The target is the CRISPR system Cms protein Csm2 from Pseudomonadota.

Target sequence: MAQPHQQGRSNPQRREEAPRQQADIGWRNSIRFASPDAELFNGIAKEAAQGVARSDAYRNKPTQLRRFYDELLLWETRVSQQPLEAQAAKFAECLPFIRMLNAKAAYADGRKLVDRTFVDLMQHTLSEVTNPQTLTTCKYFWEAFMGFYKQERQD

Starting binder sequence: MSRAELIRRLAKLLKEHVDKWPGEEAFEEPPDDERDYAILREALKPFDDYTLQVLYDSLAAAQQ

The predicted pose of the binder on its target:
Amino acid sequence: MAQPHQQGRSNPQRREEAPRQQADIGWRNSIRFASPDAELFNGIAKEAAQGVARSDAYRNKPTQLRRFYDELLLWETRVSQQPLEAQAAKFAECLPFIRMLNAKAAYADGRKLVDRTFVDLMQHTLSEVTNPQTLTTCKYFWEAFMGFYKQERQD
Amino acid sequence: MSRAELIRRLAKLLKEHVDKWPGEEAFEEPPDDERDYAILREALKPFDDYTLQVLYDSLAAAQQ
Repeated sequence: MAQPHQQGRSNPQRREEAPRQQADIGWRNSIRFASPDAELFNGIAKEAAQGVARSDAYRNKPTQLRRFYDELLLWETRVSQQPLEAQAAKFAECLPFIRMLNAKAAYADGRKLVDRTFVDLMQHTLSEVTNPQTLTTCKYFWEAFMGFYKQERQD
Repeated sequence: MSRAELIRRLAKLLKEHVDKWPGEEAFEEPPDDERDYAILREALKPFDDYTLQVLYDSLAAAQQ
């Protein structure tokens, strides 16, 4: 039974990171790939980049985040190279490896290369990937993100 | 094999795979096998059995 046990409380601070979840709603809830907002690759991606850049002074170096983008691009390219009628099948074949990026991000967080804010953004954006079109949209989102991110972090 | 054993074996293969991944940037935290495997096993738990098997078969073949 899914219970909305949070509605009976005026202050859910006993729930681990309620204030952080509310702060992230502004850019996470607007990140949707099935029906993309006109600002998805602009103001929305920029706000996400600022959020990740501000979350830790030492982790999330641009070169490390680029490795995640480069892997996403690899999988997107393998799918988009197929004729349109073959893309759904190729996407299904690639999806396990696309989702494995979440495990790589969690591990990189444990090794202090990236932080929880980046891991949560990766998890959210990959959860929006359900077909070849949303995979391509996800790749364009991260491409825009990396462009803005480089402006936020020079190290 | 059991689901728990599949996850344990996959976590080992994934750690070996990812440890070769970073290039010139060193990991900020040194390796610690007990912690590293625990993180990877927890990250793999949300995958269904079919997905875990596909990932394992692919990573095991790449290690040979």

All structures and binding effects here are computed predictions, not measurements.

## Trial 1: Ala26

Binder loop residue Ala26 only grazes target Leu113. What follows from mutating alanine 26 to serine?

Prediction: The predicted effect is neutral, and the starting design remains the incumbent, the best so far. Serine grazes Leu113 too, its hydroxyl apparently finding no useful partner.

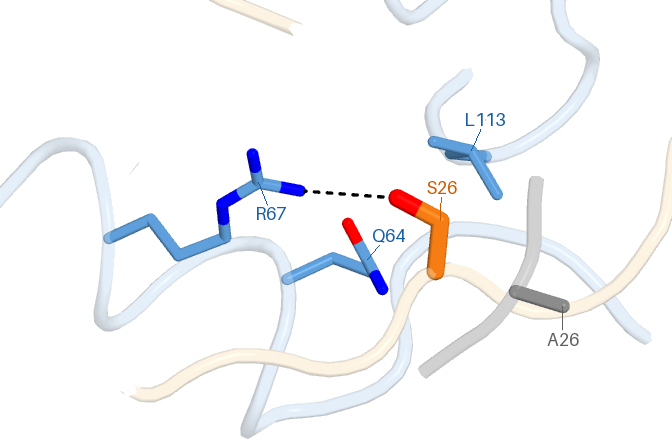
Alanine 26 to serine near target Gln64, Arg67 and Leu113, with the old side chain gray, the new one orange and target residues blue. Only one of the repeated predictions is pictured each time, with dashes for its possible hydrogen bonds; the text goes by what most predictions agree on, which may be fewer bonds.

## Trial 2: Phe27

In the same loop, Phe27 rests against target Tyr107, Arg111 and Leu113. What does changing phenylalanine 27 to asparagine do?

Prediction: The predicted effect is positive, and Asn27 enters the incumbent. It merely brushes Arg111, but binder Glu24 gains a salt bridge to that arginine, and binder Phe47 reaches target Met100. These gains may outweigh the lost aromatic packing.

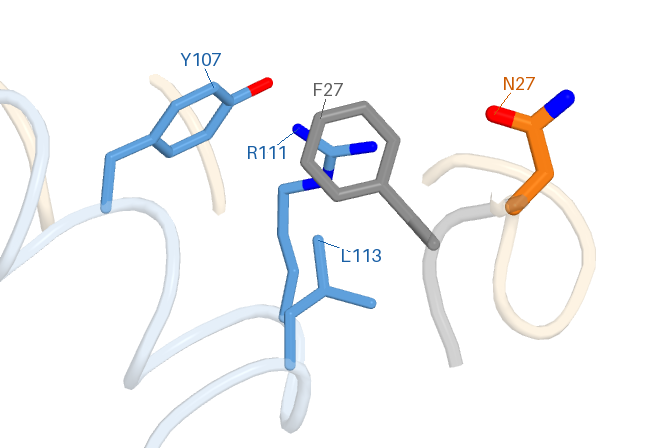
Phenylalanine 27 to asparagine, with target Tyr107, Arg111 and Leu113.

## Trial 3: Leu14 and Phe47

Leu14, in binder helix 1, contacts target Met100 and Lys104; binder loop residue Phe47 contacts target Arg99 and Met100. How do leucine 14 to isoleucine and phenylalanine 47 to aspartate fare together?

Prediction: Their predicted effect is strongly negative. Ile14 keeps only Met100, and Asp47 scarcely reaches Arg99. Replacing a ring with a charge beside methionine plausibly costs hydrophobic packing, though neither mutation is tested alone.

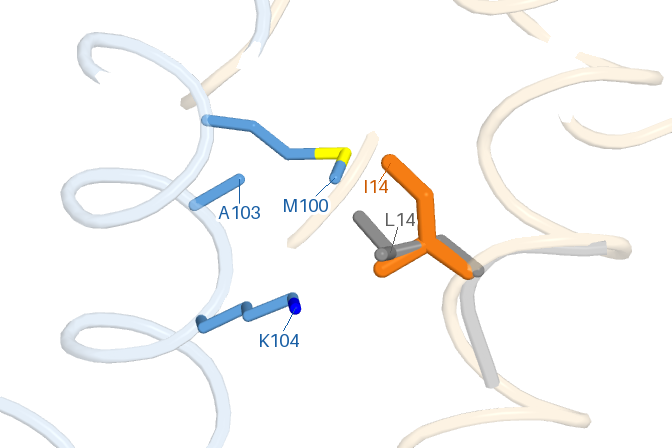
Leucine 14 to isoleucine, with target Met100, Ala103 and Lys104.

## Trial 4: Ala43

Ala43, in binder helix 2, sits against target Ala103. What comes of changing alanine 43 to methionine?

Prediction: A large negative effect is predicted. Methionine touches target Asn102, Ala103 and Ala106, while binder Trp21 loses target Glu71. Extra bulk at this close approach probably shifts the rest of the interface.

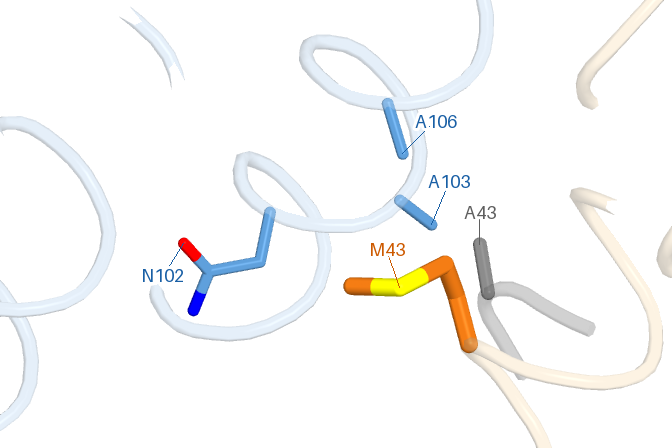
Alanine 43 to methionine, with target Asn102, Ala103 and Ala106.

## Trial 5: Glu24

Binder loop residue Glu24 forms salt bridges with target Arg67 and Arg111. What is the effect of glutamate 24 to isoleucine?

Prediction: It is predicted to be strongly negative. Isoleucine lies against target Arg111 and Leu113, but this packing apparently cannot replace the charge pairing with the arginines.

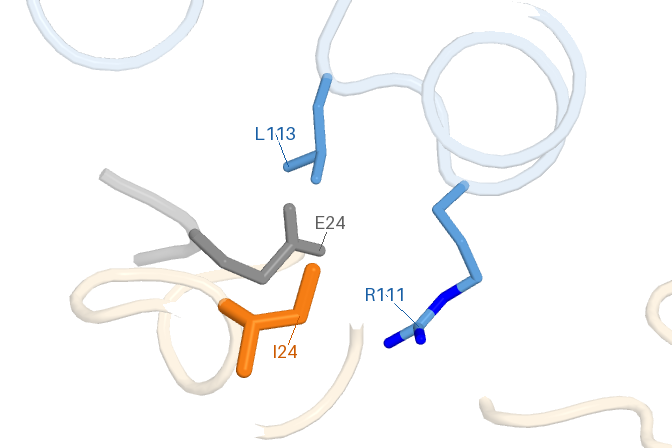
Glutamate 24 to isoleucine near target Arg111 and Leu113, with the old binder overlaid on the new pose.

## Trial 6: Ala43 again

The incumbent still has Ala43 against target Ala103. How does alanine 43 to tryptophan fare?

Prediction: The predicted effect is sharply negative. The ring spreads over target Arg99, Met100, Asn102 and Ala103, while binder Ile39 loses target Gly110 and binder Phe47 loses Met100. Both larger replacements add local contacts yet do much worse, suggesting that a small residue lets this helix seat properly.

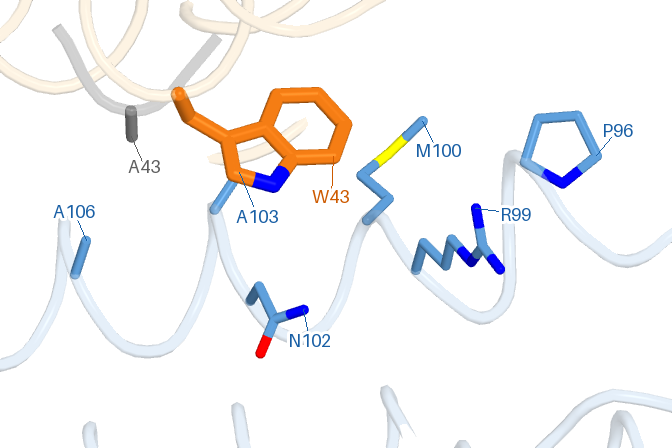
Alanine 43 to tryptophan, with target Arg99, Met100, Asn102, Ala103 and their neighbors.

## Trial 7: Asp36

Asp36, in binder helix 2, lies against target Tyr107 and hydrogen-bonds to it. What happens on lengthening aspartate 36 to glutamate?

Prediction: The predicted effect is negative, and large. Glutamate keeps those contacts and adds target Arg111, which loses its salt bridge to binder Glu24. The charge is unchanged, so the longer reach may be disturbing the surrounding polar network.

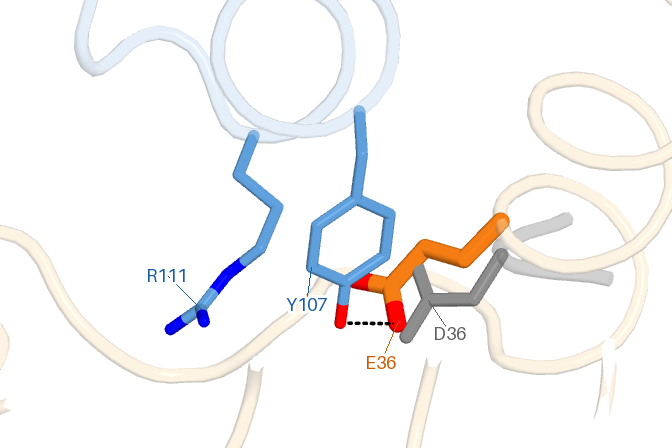
Aspartate 36 to glutamate, with target Tyr107 and Arg111.

## Trial 8: Asp19 and Ile39

Asp19, in binder helix 1, grazes target Tyr107; Ile39, in helix 2, contacts target Tyr107 and Gly110. What do aspartate 19 to glutamate and isoleucine 39 to valine do together?

Prediction: The pair is about neutral in predicted effect, so the incumbent stays. Glu19 still only grazes Tyr107, and Val39 settles against target Ala106. Each preserves its chemical character, which may explain the tolerance, although opposing effects could also cancel.

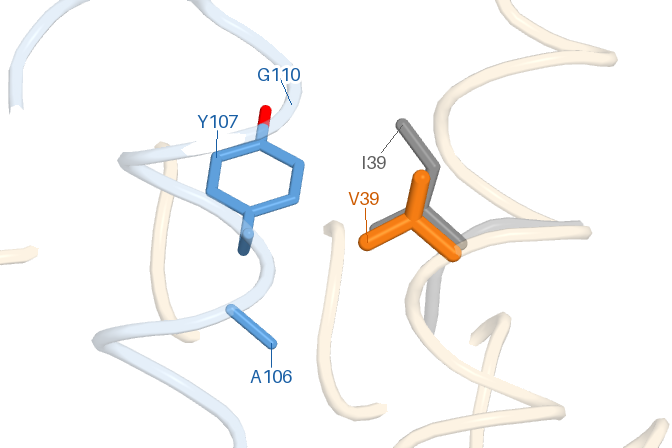
Isoleucine 39 to valine, with target Ala106, Tyr107 and Gly110.

## Trial 9: His17 and Glu28

His17, in binder helix 1, hydrogen-bonds to target Lys104, while binder loop residue Glu28 has no lasting target partner. What about histidine 17 to phenylalanine with glutamate 28 to threonine?

Prediction: Together they have a strongly negative predicted effect. Phe17 touches Lys104 without the hydrogen bond, and Thr28 hydrogen-bonds to the backbone of target Lys112. Depriving Lys104 of its polar partner may hurt, but either mutation could be responsible.

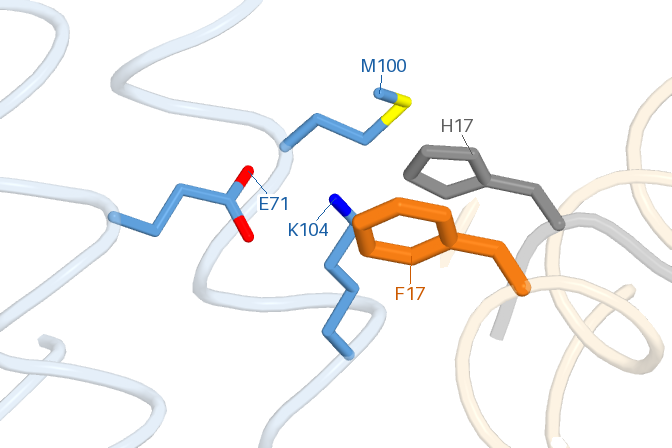
Histidine 17 to phenylalanine, with target Glu71, Met100 and Lys104.

## Trial 10: Glu28

Binder Glu28 makes no persistent contact with the target. What results from reversing its charge, glutamate 28 to arginine?

Prediction: The computed effect is heavily negative. Arg28 lies against target Arg111 and Leu113, bringing positive charges together. Repulsion is a likely cause: a position without contacts can still be within reach of a charged patch.

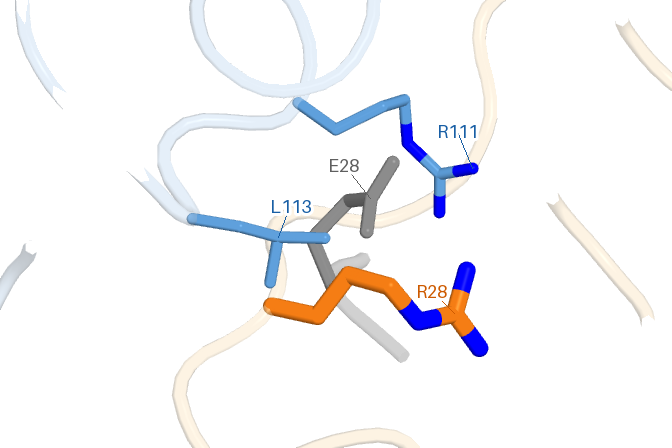
Glutamate 28 to arginine, with target Arg111 and Leu113.

## Trial 11: Val54

Val54, in binder helix 3, nestles against target Pro96 and Phe97. How does valine 54 to tryptophan turn out?

Prediction: It has a large negative predicted effect. Tryptophan keeps Phe97 but trades Pro96 for target Glu93, and binder Trp21 loses target Glu71. The ring may be too large for this hydrophobic patch, displacing the binder.

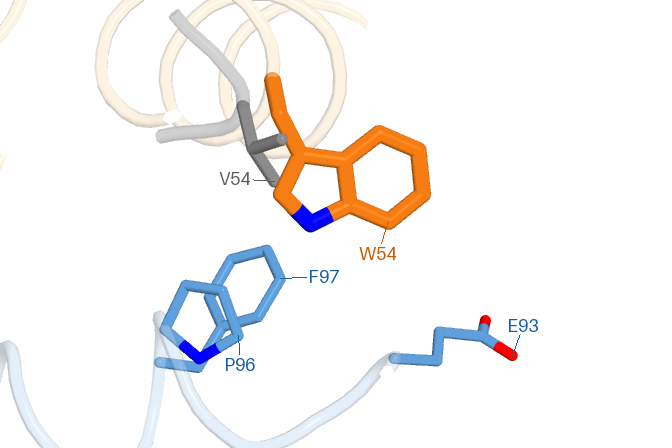
Valine 54 to tryptophan, with target Glu93, Pro96 and Phe97.

## Trial 12: His17 and Glu28 again

Binder His17 hydrogen-bonds to target Lys104, and binder Glu28 remains unpartnered. What follows from histidine 17 to tryptophan plus glutamate 28 to aspartate?

Prediction: The predicted effect is strongly negative. Asp28 gains a salt bridge to target Arg111 and touches target Leu113, while Trp17 only leans on Lys104. As in trial 9, the missing hydrogen bond is a suspect, but the paired mutation prevents a firm assignment.

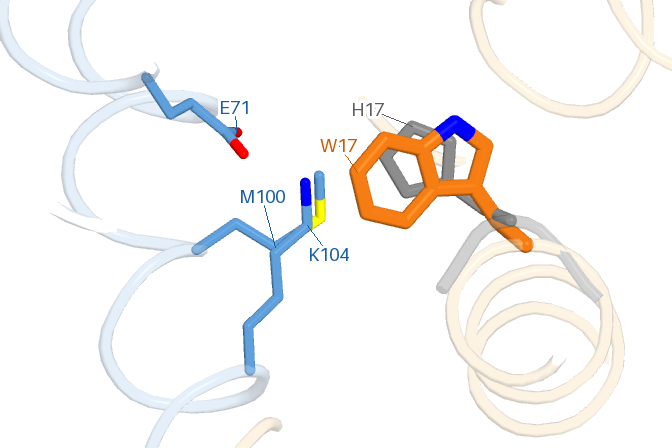
Histidine 17 to tryptophan, with target Glu71, Met100 and Lys104.

## Trial 13: Glu28 and Asp36

Binder Glu28 lacks a regular target contact, whereas binder Asp36 hydrogen-bonds to target Tyr107. What if the acids are exchanged, glutamate 28 to aspartate and aspartate 36 to glutamate?

Prediction: A sharply negative effect is predicted. Asp28 finds no partner, and Glu36 touches target Tyr107 and Arg111 without the hydrogen bond. Glu36 did comparable harm alone in trial 7, so it could account for this result.

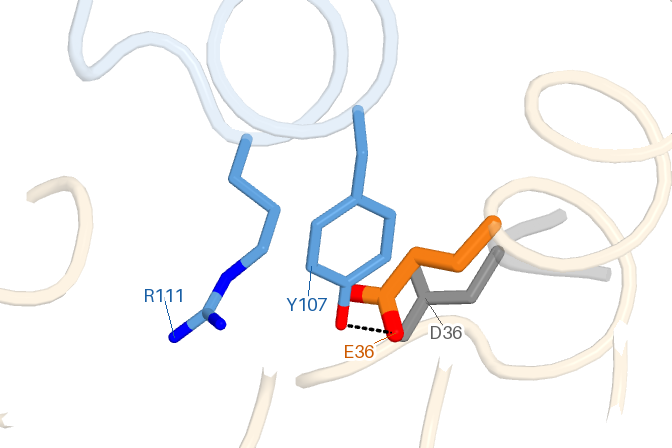
Aspartate 36 to glutamate, beside target Tyr107 and Arg111.

## Trial 14: Asp19

Binder Asp19 has only a glancing contact with target Tyr107. What does aspartate 19 to serine do?

Prediction: The predicted effect is negative. Serine makes no lasting target contact, and binder Lys15 loses its hydrogen bond to Tyr107. Since glutamate is tolerated here in trial 8, negative charge near target Arg111 may be what matters.

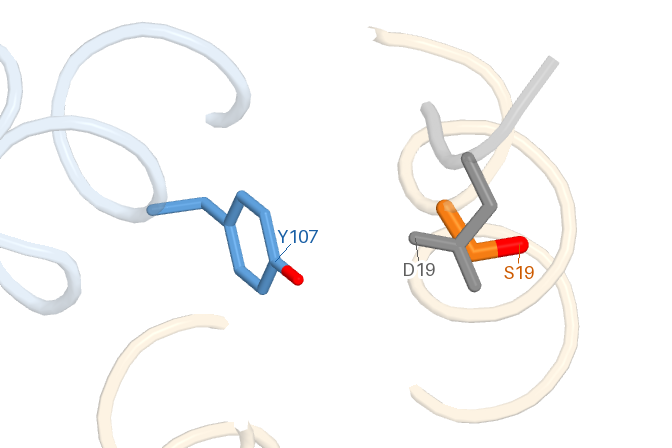
Aspartate 19 to serine, with target Tyr107.

## Trial 15: Leu14 and Lys15

In binder helix 1, Leu14 contacts target Met100 and Lys104, and Lys15 hydrogen-bonds to target Tyr107. How do leucine 14 to methionine and lysine 15 to threonine fare?

Prediction: The predicted effect is essentially neutral, leaving the incumbent in place. Met14 keeps Met100, and Thr15 loses touch with the target. New packing of binder Trp21 against Met100 and Tyr107 may compensate.

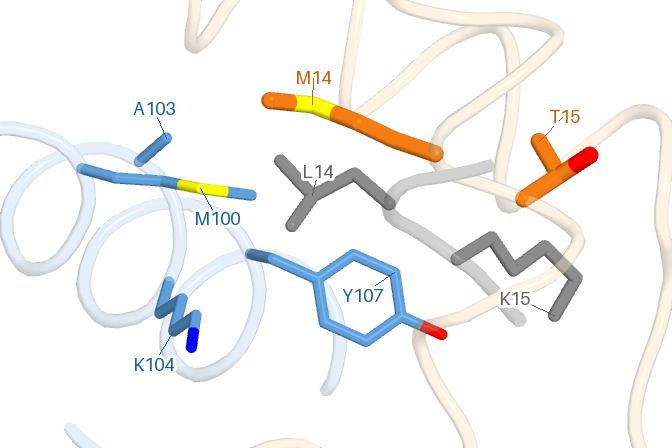
Leucine 14 to methionine and lysine 15 to threonine, with target Met100, Ala103, Lys104 and Tyr107.

## Trial 16: Pro22 and Asn27

Pro22, in binder helix 1, hydrogen-bonds through its backbone to target Arg67, and binder Asn27 brushes target Arg111. What comes of proline 22 to methionine with asparagine 27 to phenylalanine?

Prediction: A positive effect is predicted, and both mutations enter the incumbent. Met22 lies against target Arg67 and Leu113, while Phe27 regains target Tyr107, Arg111 and Leu113. The flexible methionine probably extends the nonpolar packing around Leu113 and along the arginine's carbon chain.

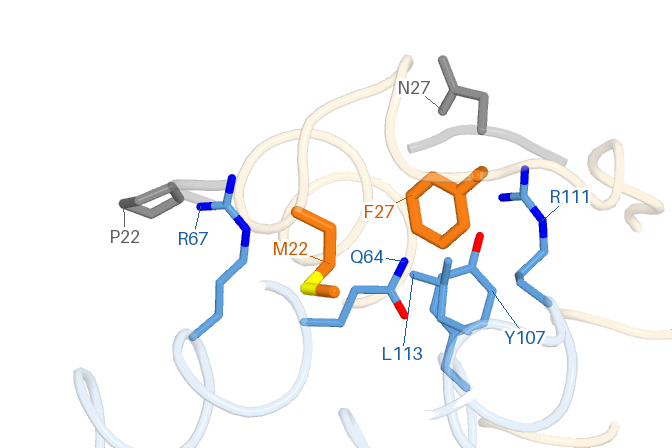
Proline 22 to methionine and asparagine 27 to phenylalanine, with target Gln64, Arg67, Tyr107, Arg111 and Leu113.

## What the predictions favor

The best design overall comes from trial 16: MSRAELIRRLAKLLKEHVDKWMGEEAFEEPPDDERDYAILREALKPFDDYTLQVLYDSLAAAQQ

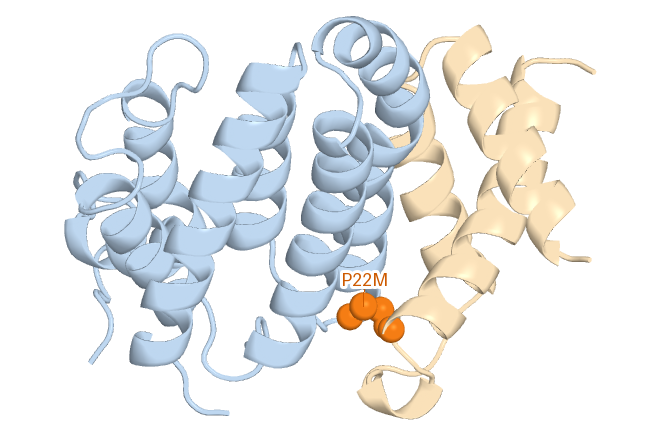
The final complex, with the target pale blue, the binder pale orange and the side chain that differs from the start as orange spheres.

With Phe27 restored, the only net mutation is proline 22 to methionine. Its predicted effect relative to the start is strongly positive, and the interface is confidently modelled. Asn27 is untested alongside Met22.

The predictions favor a binder with nonpolar side chains of fitting size. Binder Met22 and Phe27 share target Leu113, and binder Trp21 covers target Arg67, Phe68, Glu71 and Lys104. Binder Val18 and Leu40 meet target Tyr107, while binder Leu14, Phe47, Val54 and Leu55 cover the target patch around Pro96, Phe97 and Met100.

Among the binder's polar positions, they favor keeping His17 as a hydrogen-bond partner for target Lys104, the short Asp36 against target Tyr107, and acids at 19, 24, 28 and 29 for this basic surface, although Glu24's salt bridges are absent from the final model. They argue against bulky residues at 43, tryptophan at 54, glutamate at 36, arginine at 28, isoleucine at 24 and serine at 19. Phenylalanine or tryptophan at 17 and aspartate at 47 also look unfavorable, though only on the evidence of paired mutations.